# A nanobody against the flagellar protein FliT

Target, FliT from Gammaproteobacteria: MSKPENHDKSITDQWISWKKILDASQQLVQLAEQKNWSRLERLQQDRDQLIEQFFLAQPHPELISKIQSDIKTICDQDRKIIQMVEKNREQLGAEAQRLKSMKNRIQQYVSTEKS

Starting nanobody: EVQLVESGGGLVQPGGSLRLSCAASGRTGRTYNMAWFRQAPGQEREFVAGIVVSSGRTLYADSVRGRFTNSRDNSKNTLYLQMNSLRAEDTAVYYCAAGENSTAYFAYFPGAYDYWGQGTLVTVSS

Co-folded model of the target and the binder:
């Protein structure tokens, strides 16, 4: 008693799901480049849910090599995003410090002028 | 810019124990996931145990569950692997790895780790 296995459907469904994860990861890089931090945060949450759902089932053996390569790509992309976030934070911190120093100098001059 | 140094490998009889250490140094201002991988001759690098720092969750390969214990001393930035009830199939070079990816699901894959140690050899032989 043998039935044809629905092998192609199972692989295709897993591939479609994995491609959504890849596409979301590429979009995260674009959002970071645009400094669209609120959309980046929402998309990252959506991608985390897609990843969780994908790994509820064992990946098909034919997809494992591709998944391993793609995970390296995704992690490299995530590292770039972290670097962009930290650079943006440092730039904003430096600007805030310069503005604070400028305000203090102006206020000192006003306070001590014609006293 | 993280450097990882493994130690504690050696020759041990079946049923014996070893404790591996991985000291991390360099940029310590970030939270890193850490893991142990191993590679036997002619085999691909395989996941052994890992710690996902965001949750503190420890993960184990099925082949080592109940025999190996992974732990981390955050004050020393050191990852430990206590290996008990060692078997011949545990013979491999053991690598420490660190990465910034926070998702537990990628923790099983070498591609999730940016920094790797030089490896320490464990030989289980009678």
């Amino acid at each position: 008693m043998s039935k044809p296995e629905n092998h192609d459907k199972s692989i295709t469904d897993q591939w479609i799901s994995w491609k959504k994860i890849l596409d979301a990861s590429q979009q995260l890089v674009q959002l970071a480049e645009q400094k669209n931090w609120s959309r980046l945060e929402r998309l990252q949450q959506d991608r985390d849910q897609l990843i969780e759902q994908f790994f509820l089932a064992q990946p098909h053996p034919e997809l494992i090599s591709k998944i391993q390569s793609d995970i390296k790509t995704i992690c490299d992309q995530d590292r770039k995003i972290i670097q962009m976030v930290e650079k943006n934070r440092e730039q904003l911190g430096a600007e805030a410090q310069r503005l604070k120093s400028m305000k203090n100098r102006i206020q000192q001059y006003v306070s001590t002028e014609k006293s | 810019e993280v450097q990882l140094v493994e130690s504690g490998g050696g020759l041990v009889q079946p049923g014996g124990s070893l404790r591996l250490s991985c000291a991390a140094s360099g940029r310590t201002g970030r939270t890193y996931n850490m893991a142990w991988f191993r590679q036997a001759p002619g085999q691909e690098r395989e996941f052994v145990a890992g710690i996902v720092v965001s949750s503190g969750r420890t993960l184990y390969a099925d082949s080592v569950r109940g025999r190996f214990t992974n732990s981390r001393d955050n004050s020393k930035n050191t990852l430990y692997l206590q290996m008990n009830s060692l078997r011949a199939e545990d013979t491999a070079v053991y690598y420490c790895a660190a990465g910034e990816n926070s998702t537990a699901y990628f923790a099983y894959f070498p591609g999730a780790y940016d920094y790797w140690g030089q490896g320490t050899l464990v030989t289980v032989s009678s």

The site is a helical surface of FliT with a hydrophobic patch of W18, I51, F55, I71, I74 and C75, bordered by charged residues. The binder starts with CDR3 residues Y105, F106 and F109 on this patch and N101 against C75. Its R30, in CDR1, forms a salt bridge with target E86, and its D114 pairs with target R79 while lying near the like-charged D76.

All structures and binding effects here are computed, not measured. Numbering is sequential along each chain, rather than an antibody scheme. Substitutions are always in the binder, and in CDR3 unless noted.

## CDR3 along the target helices

N33D+S102L+G111P, with position 33 in CDR1, is predicted to strengthen binding and becomes the running best. The pose shifts. Where serine had no stable contact, L102 lies against target D78, I81 and I82 and makes a backbone hydrogen bond to Q44. Glycine only grazed the target, whereas P111 rests on its K72 and C75 and hydrogen-bonds through the backbone to R79. D33 has no lasting partner. Added nonpolar surface and a stiffer loop may both help.

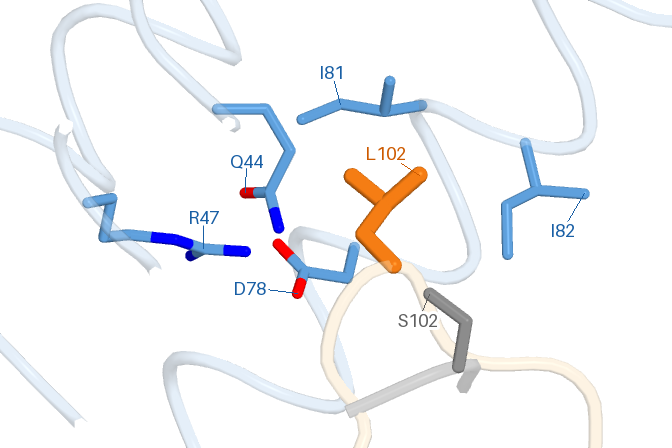
S102L near target Q44, D78, I81 and I82, with the old binder laid onto the new pose, the old side chain gray, the new one orange and target residues blue. Dashes in these pictures mark polar contacts in a single prediction; the text goes by what most predictions agree on, which may be fewer bonds.

T103S+Y105M+F109H+Y113T is strongly disfavored by the calculation, which finds no reliable pose. In the running best, binder T103 and Y105 hydrogen-bond to target D48 and E52 respectively, both touch I51, and binder F109 covers I71. Smaller or more polar side chains plausibly cover this surface less well, though no single substitution can be blamed.

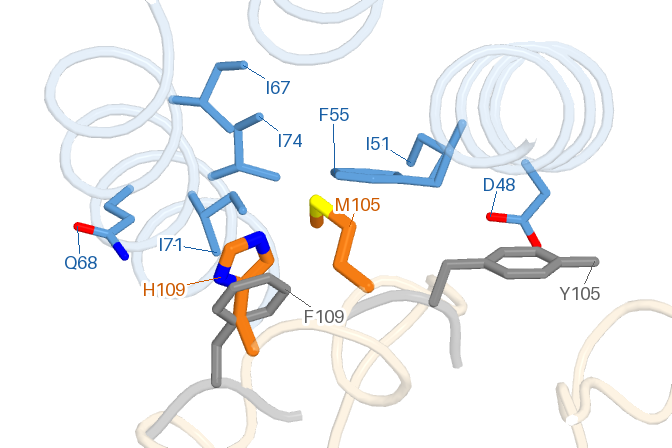
Y105M and F109H with target D48, I51, F55, Q68 and I71.

E100S+L102A+Y105W+F106Y is predicted to weaken binding greatly, again without a dependable pose. It trims binder E100 and L102, which both lean on target I82, and enlarges two aromatics. Binder F106 sits among target W18, I51, F55, I71, I74 and C75, where a hydroxyl may be costly to bury.

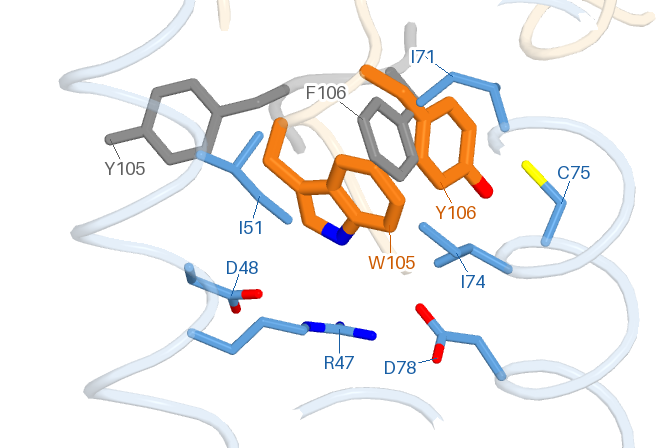
Y105W and F106Y with target D48, I51, I71, I74 and C75.

N101F+Y108R is favored by the calculation and is carried forward. Asparagine only brushed target I82, while F101 packs against it, a natural pairing of nonpolar groups. Binder position 108 has no steady contact before or after. As the pose shifts, binder Y105 reaches target F55, and F109 and P111 reach Q68, although L102 gives up Q44, D78 and I81. The gain may reflect this reseating as much as the new ring.

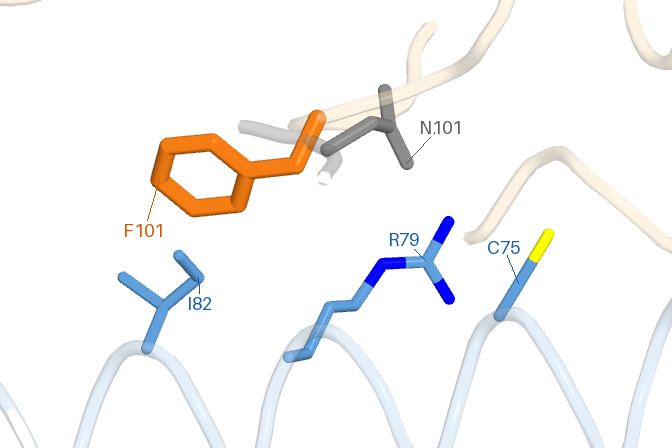
N101F beside target C75, R79 and I82.

F101M+L102Y+Y105N+R108L is predicted to bind much more weakly than the new running best. M101 leaves target I82, and Y102 takes up that residue along with R79. N105 hydrogen-bonds to target D48 and keeps I51, but no longer covers E52 or F55. In the shifted pose, binder D114 also loses its salt bridge to R79. The new polar contacts apparently do not repay these losses.

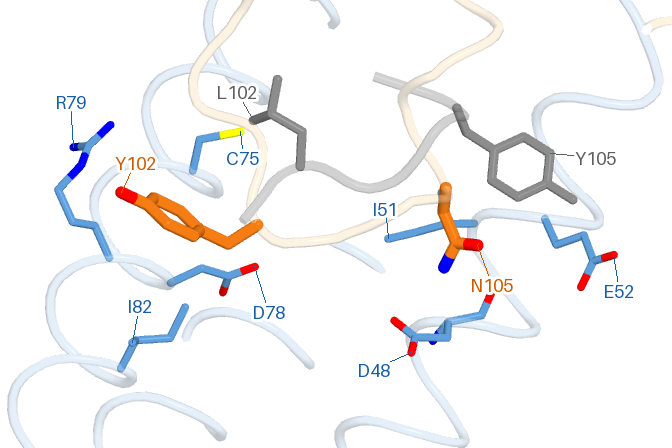
Y105N and L102Y with target D48, I51, E52, R79 and I82.

## The patch around target W18 and F55

The calculation disfavors L102I+F106Y+R108V+D114N. Y106 keeps most of the phenylalanine's neighbors but loses target W18. N114 still touches target R79, yet a neutral amide cannot form the salt bridge. I102 drops an already faint contact, and position 108 stays unengaged. The changes at 106 and 114 are the likeliest costs.

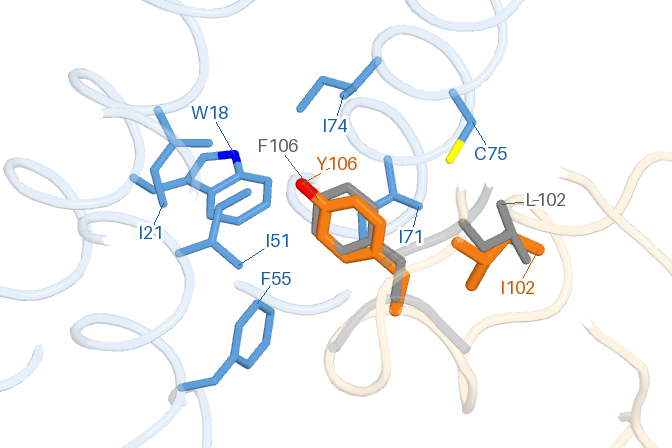
F106Y and L102I with target W18, I51, F55, I71 and I74.

Y105M+F106Y+P111V+D114G is predicted to weaken binding sharply. Y106 misses both target W18 and F55, M105 exchanges E52 and F55 for D48, and G114 abandons R79. V111 does find target F55 and I67, but the shift pulls binder F101 off I82 and F109 off Q68 and I71. One improved position seems unable to offset so much disruption.

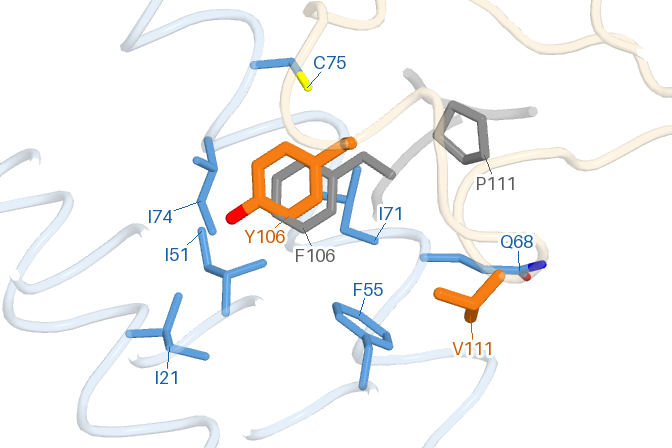
F106Y and P111V with target I51, F55, Q68, I71 and I74.

Y105I+F109Y+P110G is heavily disfavored by the calculation. I105 retains target I51, E52 and F55, while the binder's new Y109 loses Q68. The pose moves, separating binder F106 from F55 and F101 from I82, though L102 gains contacts. Binder P110 scarcely met the target, so its value may lie in shaping the loop, which glycine would loosen.

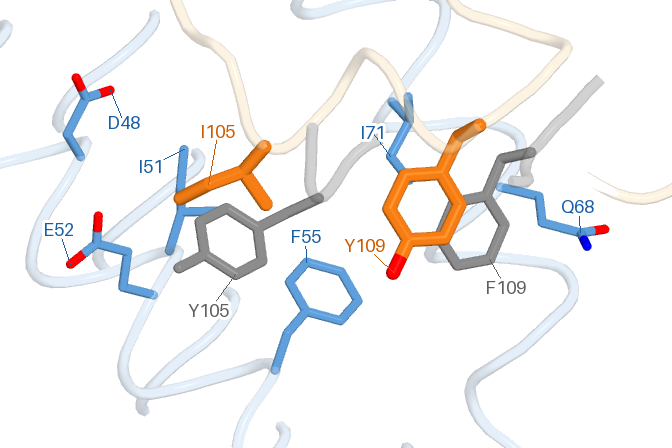
Y105I and F109Y with target I51, E52, F55, Q68 and I71.

For F106V+R108A+A112E, the calculation predicts far weaker binding and settles on no credible pose. Valine is probably too short to span the patch that F106 fills. Binder A112, whose backbone bonded to target R79, also becomes larger and charged, while R108 had no steady contact to lose.

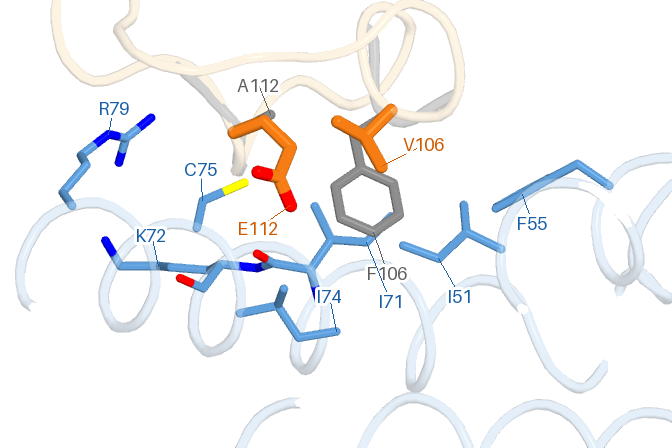
F106V and A112E, laid onto the earlier design's pose, with target I51, F55, I71, C75 and R79.

## The edge at target D48, I51 and E52

E100R+Y105P is predicted to weaken binding markedly. Binder E100 made a backbone hydrogen bond to target R79; R100 instead packs against I82 and forms a salt bridge with E86. P105 keeps target I51 and E52 but not F55. The pose shifts, with binder F101 leaving I82 and F106 leaving W18 and F55. The new charge pair appears to be poor compensation for that packing.

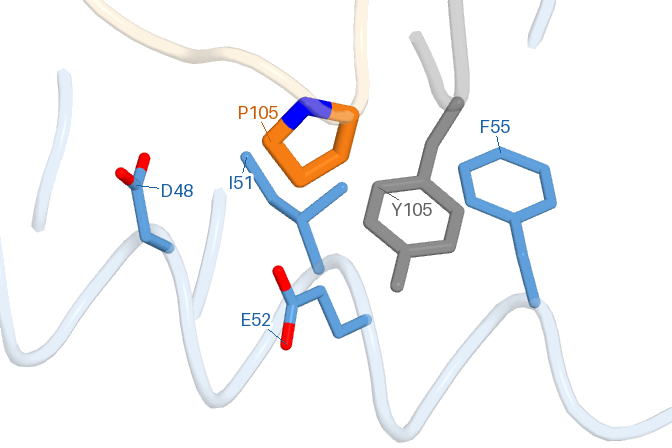
Y105P with target D48, I51, E52 and F55.

T103I+A104E+Y105P+A107F is favored by the calculation and becomes the running best. T103 had no stable contact by this stage, whereas I103 lies on target D48 and I51, extending nonpolar cover. P105 keeps the tyrosine's partners, target I51, E52 and F55. Binder E104 and F107 make no steady contacts, so any contribution is unexplained. Proline is evidently acceptable at 105 in this setting, which suggests that the previous loss involved E100R or the surrounding loop sequence.

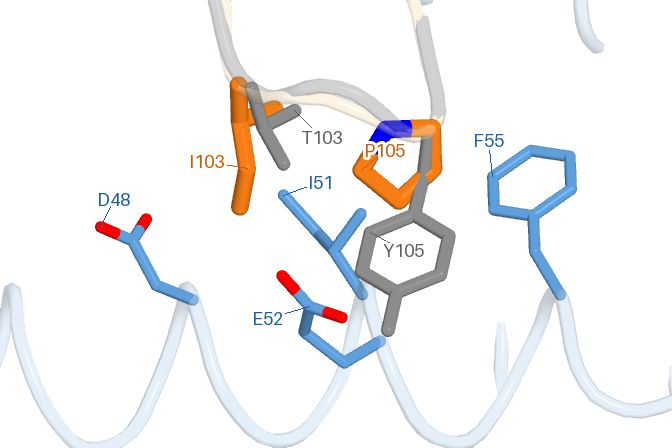
Y105P and T103I with target D48, I51, E52 and F55, the old binder laid onto the new pose.

## CDR1, CDR2 and the CDR3 flanks

D33H+L102T+P105L+F106W is predicted to weaken binding. In the running best, CDR1 residue D33 hydrogen-bonds to and packs against target Y109, and histidine loses both interactions. T102 gains a hydrogen bond to target R79, L105 swaps F55 for D48, and W106 keeps all the phenylalanine's partners. The shift also costs the bridge from binder R30 to E86 and the hold of I103 on D48 and I51, so the damage may lie around the patch's margins.

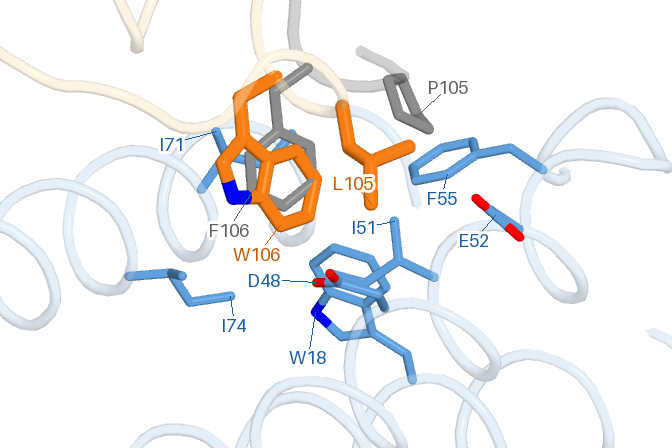
F106W and P105L with target W18, D48, I51, E52 and F55.

S54T+I103V+F106W+D114I, with position 54 in CDR2, is disfavored by the calculation and docks differently. V103 moves from target D48 and I51 to C75, D78, R79 and I82. W106 hydrogen-bonds to target D78 but loses F55, I114 forfeits the R79 salt bridge, and T54 loses a slight touch on Q108 and Y109. With the whole pose changed, the cause is hard to localize.

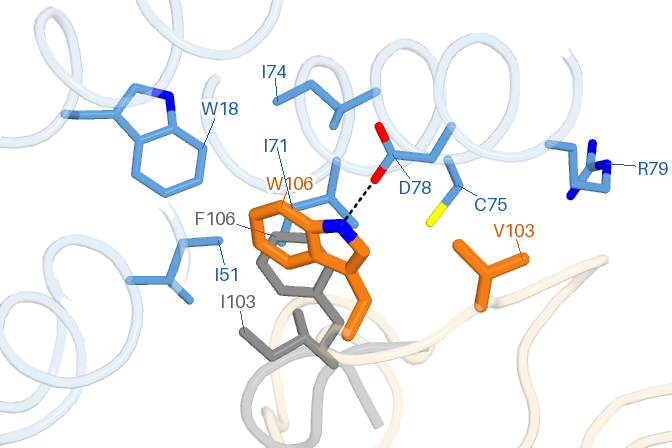
F106W and I103V with target W18, I51, C75, D78 and R79.

Weaker binding is also predicted for G29D+V53L+P110M+D114N. In CDR1, G29 made a backbone-to-backbone hydrogen bond with target S111, and in CDR2, V53 sat against target Q108 and Y109. None of the new residues holds a steady contact, and binder R30 and I103 lose their former partners. Larger side chains at 29 and 53 may not fit against this end of FliT.

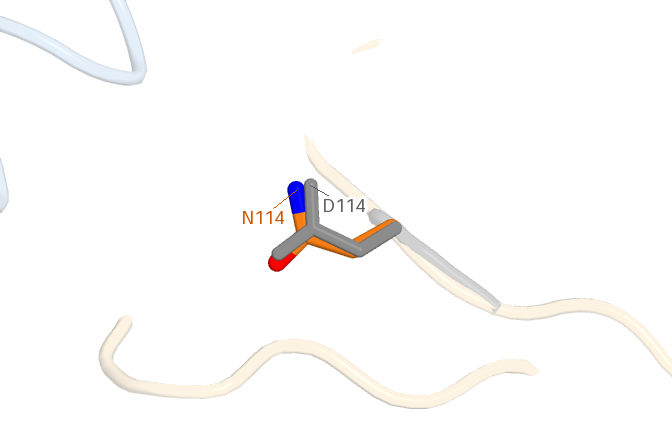
D114N, with the old binder laid onto the new pose and no target residue near enough to draw.

A112H+D114P is disfavored by the calculation. H112 packs against target C75, which alanine only skimmed, but P114 cannot pair with the charge on R79. Binder R30 loses target E86, I103 loses D48, and E104 comes close to the like-charged E52. Less favorable electrostatics is a reasonable explanation.

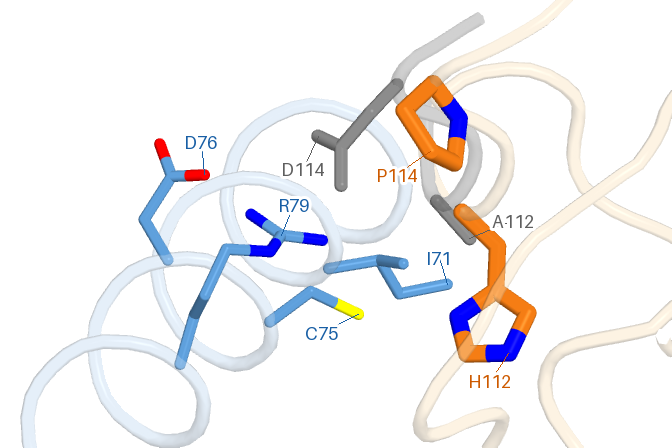
A112H and D114P with target I71, C75, D76 and R79.

G29L+P110L, in CDR1 and CDR3 respectively, is predicted to weaken binding severely. Neither leucine finds a stable contact, and the backbone bond to target S111 disappears. The shifted pose again takes binder R30 from E86 and I103 from D48 and I51. Glycine and proline have unusual backbone preferences, so either substitution could distort its loop.

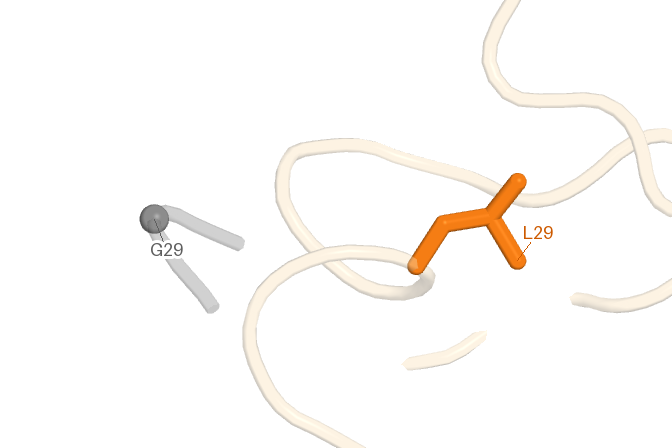
G29L, with the old binder laid onto the new pose and no target residue within drawing range.

The calculation strongly disfavors R30T+F101E+L102W+P111M, which adopts another pose. T30, in CDR1, cannot keep the salt bridge to target E86. F101 had packed against target I82, I106 and Y109, with backbone bonds to R105 and Y109; E101 retains none of this, as might be expected of a charge among nonpolar neighbors. W102 gains packing on target R79, and M111 spreads over F55, P59, I64, I67 and Q68, apparently without making up the loss.

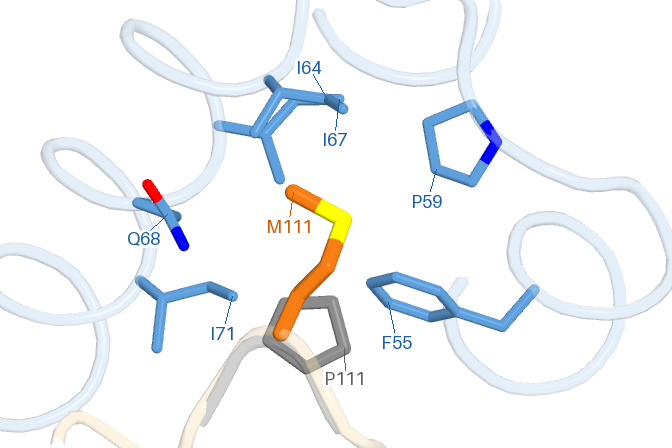
P111M with target F55, P59, I64, I67 and Q68, the old binder laid onto the new pose.

V53A+I103F+F106T is predicted to bind far more weakly and yields no trustworthy pose. A53 shortens the CDR2 side chain that met target Q108 and Y109, F103 adds bulk where isoleucine met D48 and I51, and T106 replaces the central ring with a small polar group. The last seems the most damaging chemically, but it is not tested alone.

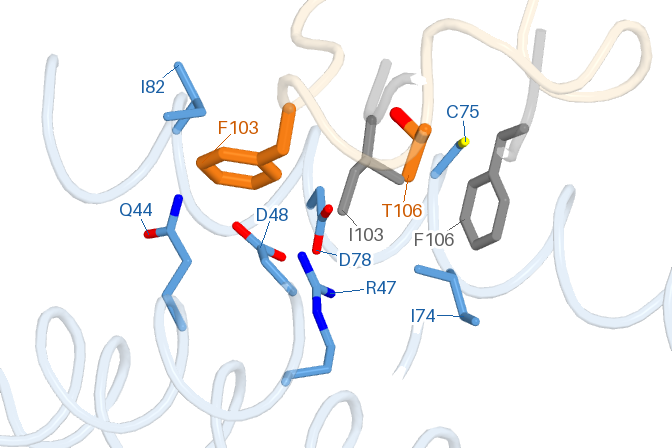
F106T and I103F with target D48, I74, C75, D78 and I82.

## What the FliT surface asks of a binder

The best design overall combines N33D+S102L+G111P, N101F+Y108R and T103I+A104E+Y105P+A107F. It is strongly favored over the start by the calculation, and its interface is modelled with confidence.

Final nanobody: EVQLVESGGGLVQPGGSLRLSCAASGRTGRTYDMAWFRQAPGQEREFVAGIVVSSGRTLYADSVRGRFTNSRDNSKNTLYLQMNSLRAEDTAVYYCAAGEFLIEPFFRFPPAYDYWGQGTLVTVSS

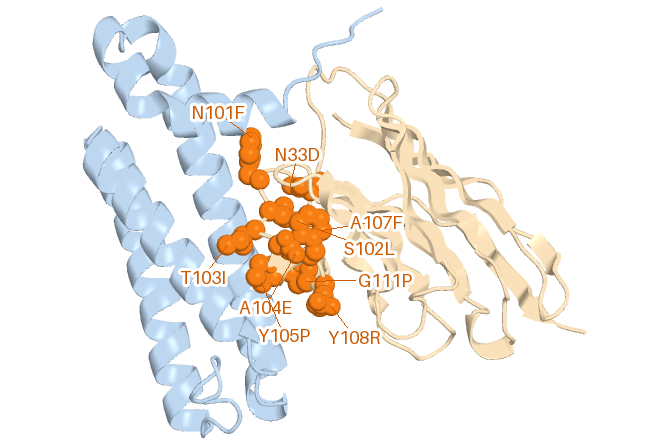
The whole final complex, with the target pale blue, the binder pale orange and side chains that differ from the start as orange spheres.

The predictions favor a nonpolar CDR3 centered on F106, which spans target W18, I51, F55, I71, I74 and C75. Around it, binder I103 covers D48 and I51, P105 covers I51, E52 and F55, and F109 covers F55, Q68 and I71, with P111 also on Q68. Position 105 need not be aromatic, since both tyrosine and proline appear in favored designs.

Toward the target's C-terminus, the predictions favor an aromatic at binder 101 against I82, I106 and Y109. Binder T31, D33 and V53 also meet target Y109, and G29 pairs with the backbone of S111. The preferred charges are a positive one at binder 30 for target E86 and a negative one at 114 for R79, despite the nearby D76.

The calculations argue against replacing binder F106, G29 or P110, removing either salt bridge, placing a charge at 101, or accepting new contacts at the expense of the hydrophobic patch. Because every mutant combines substitutions, these preferences are inferences from recurring patterns rather than isolated effects.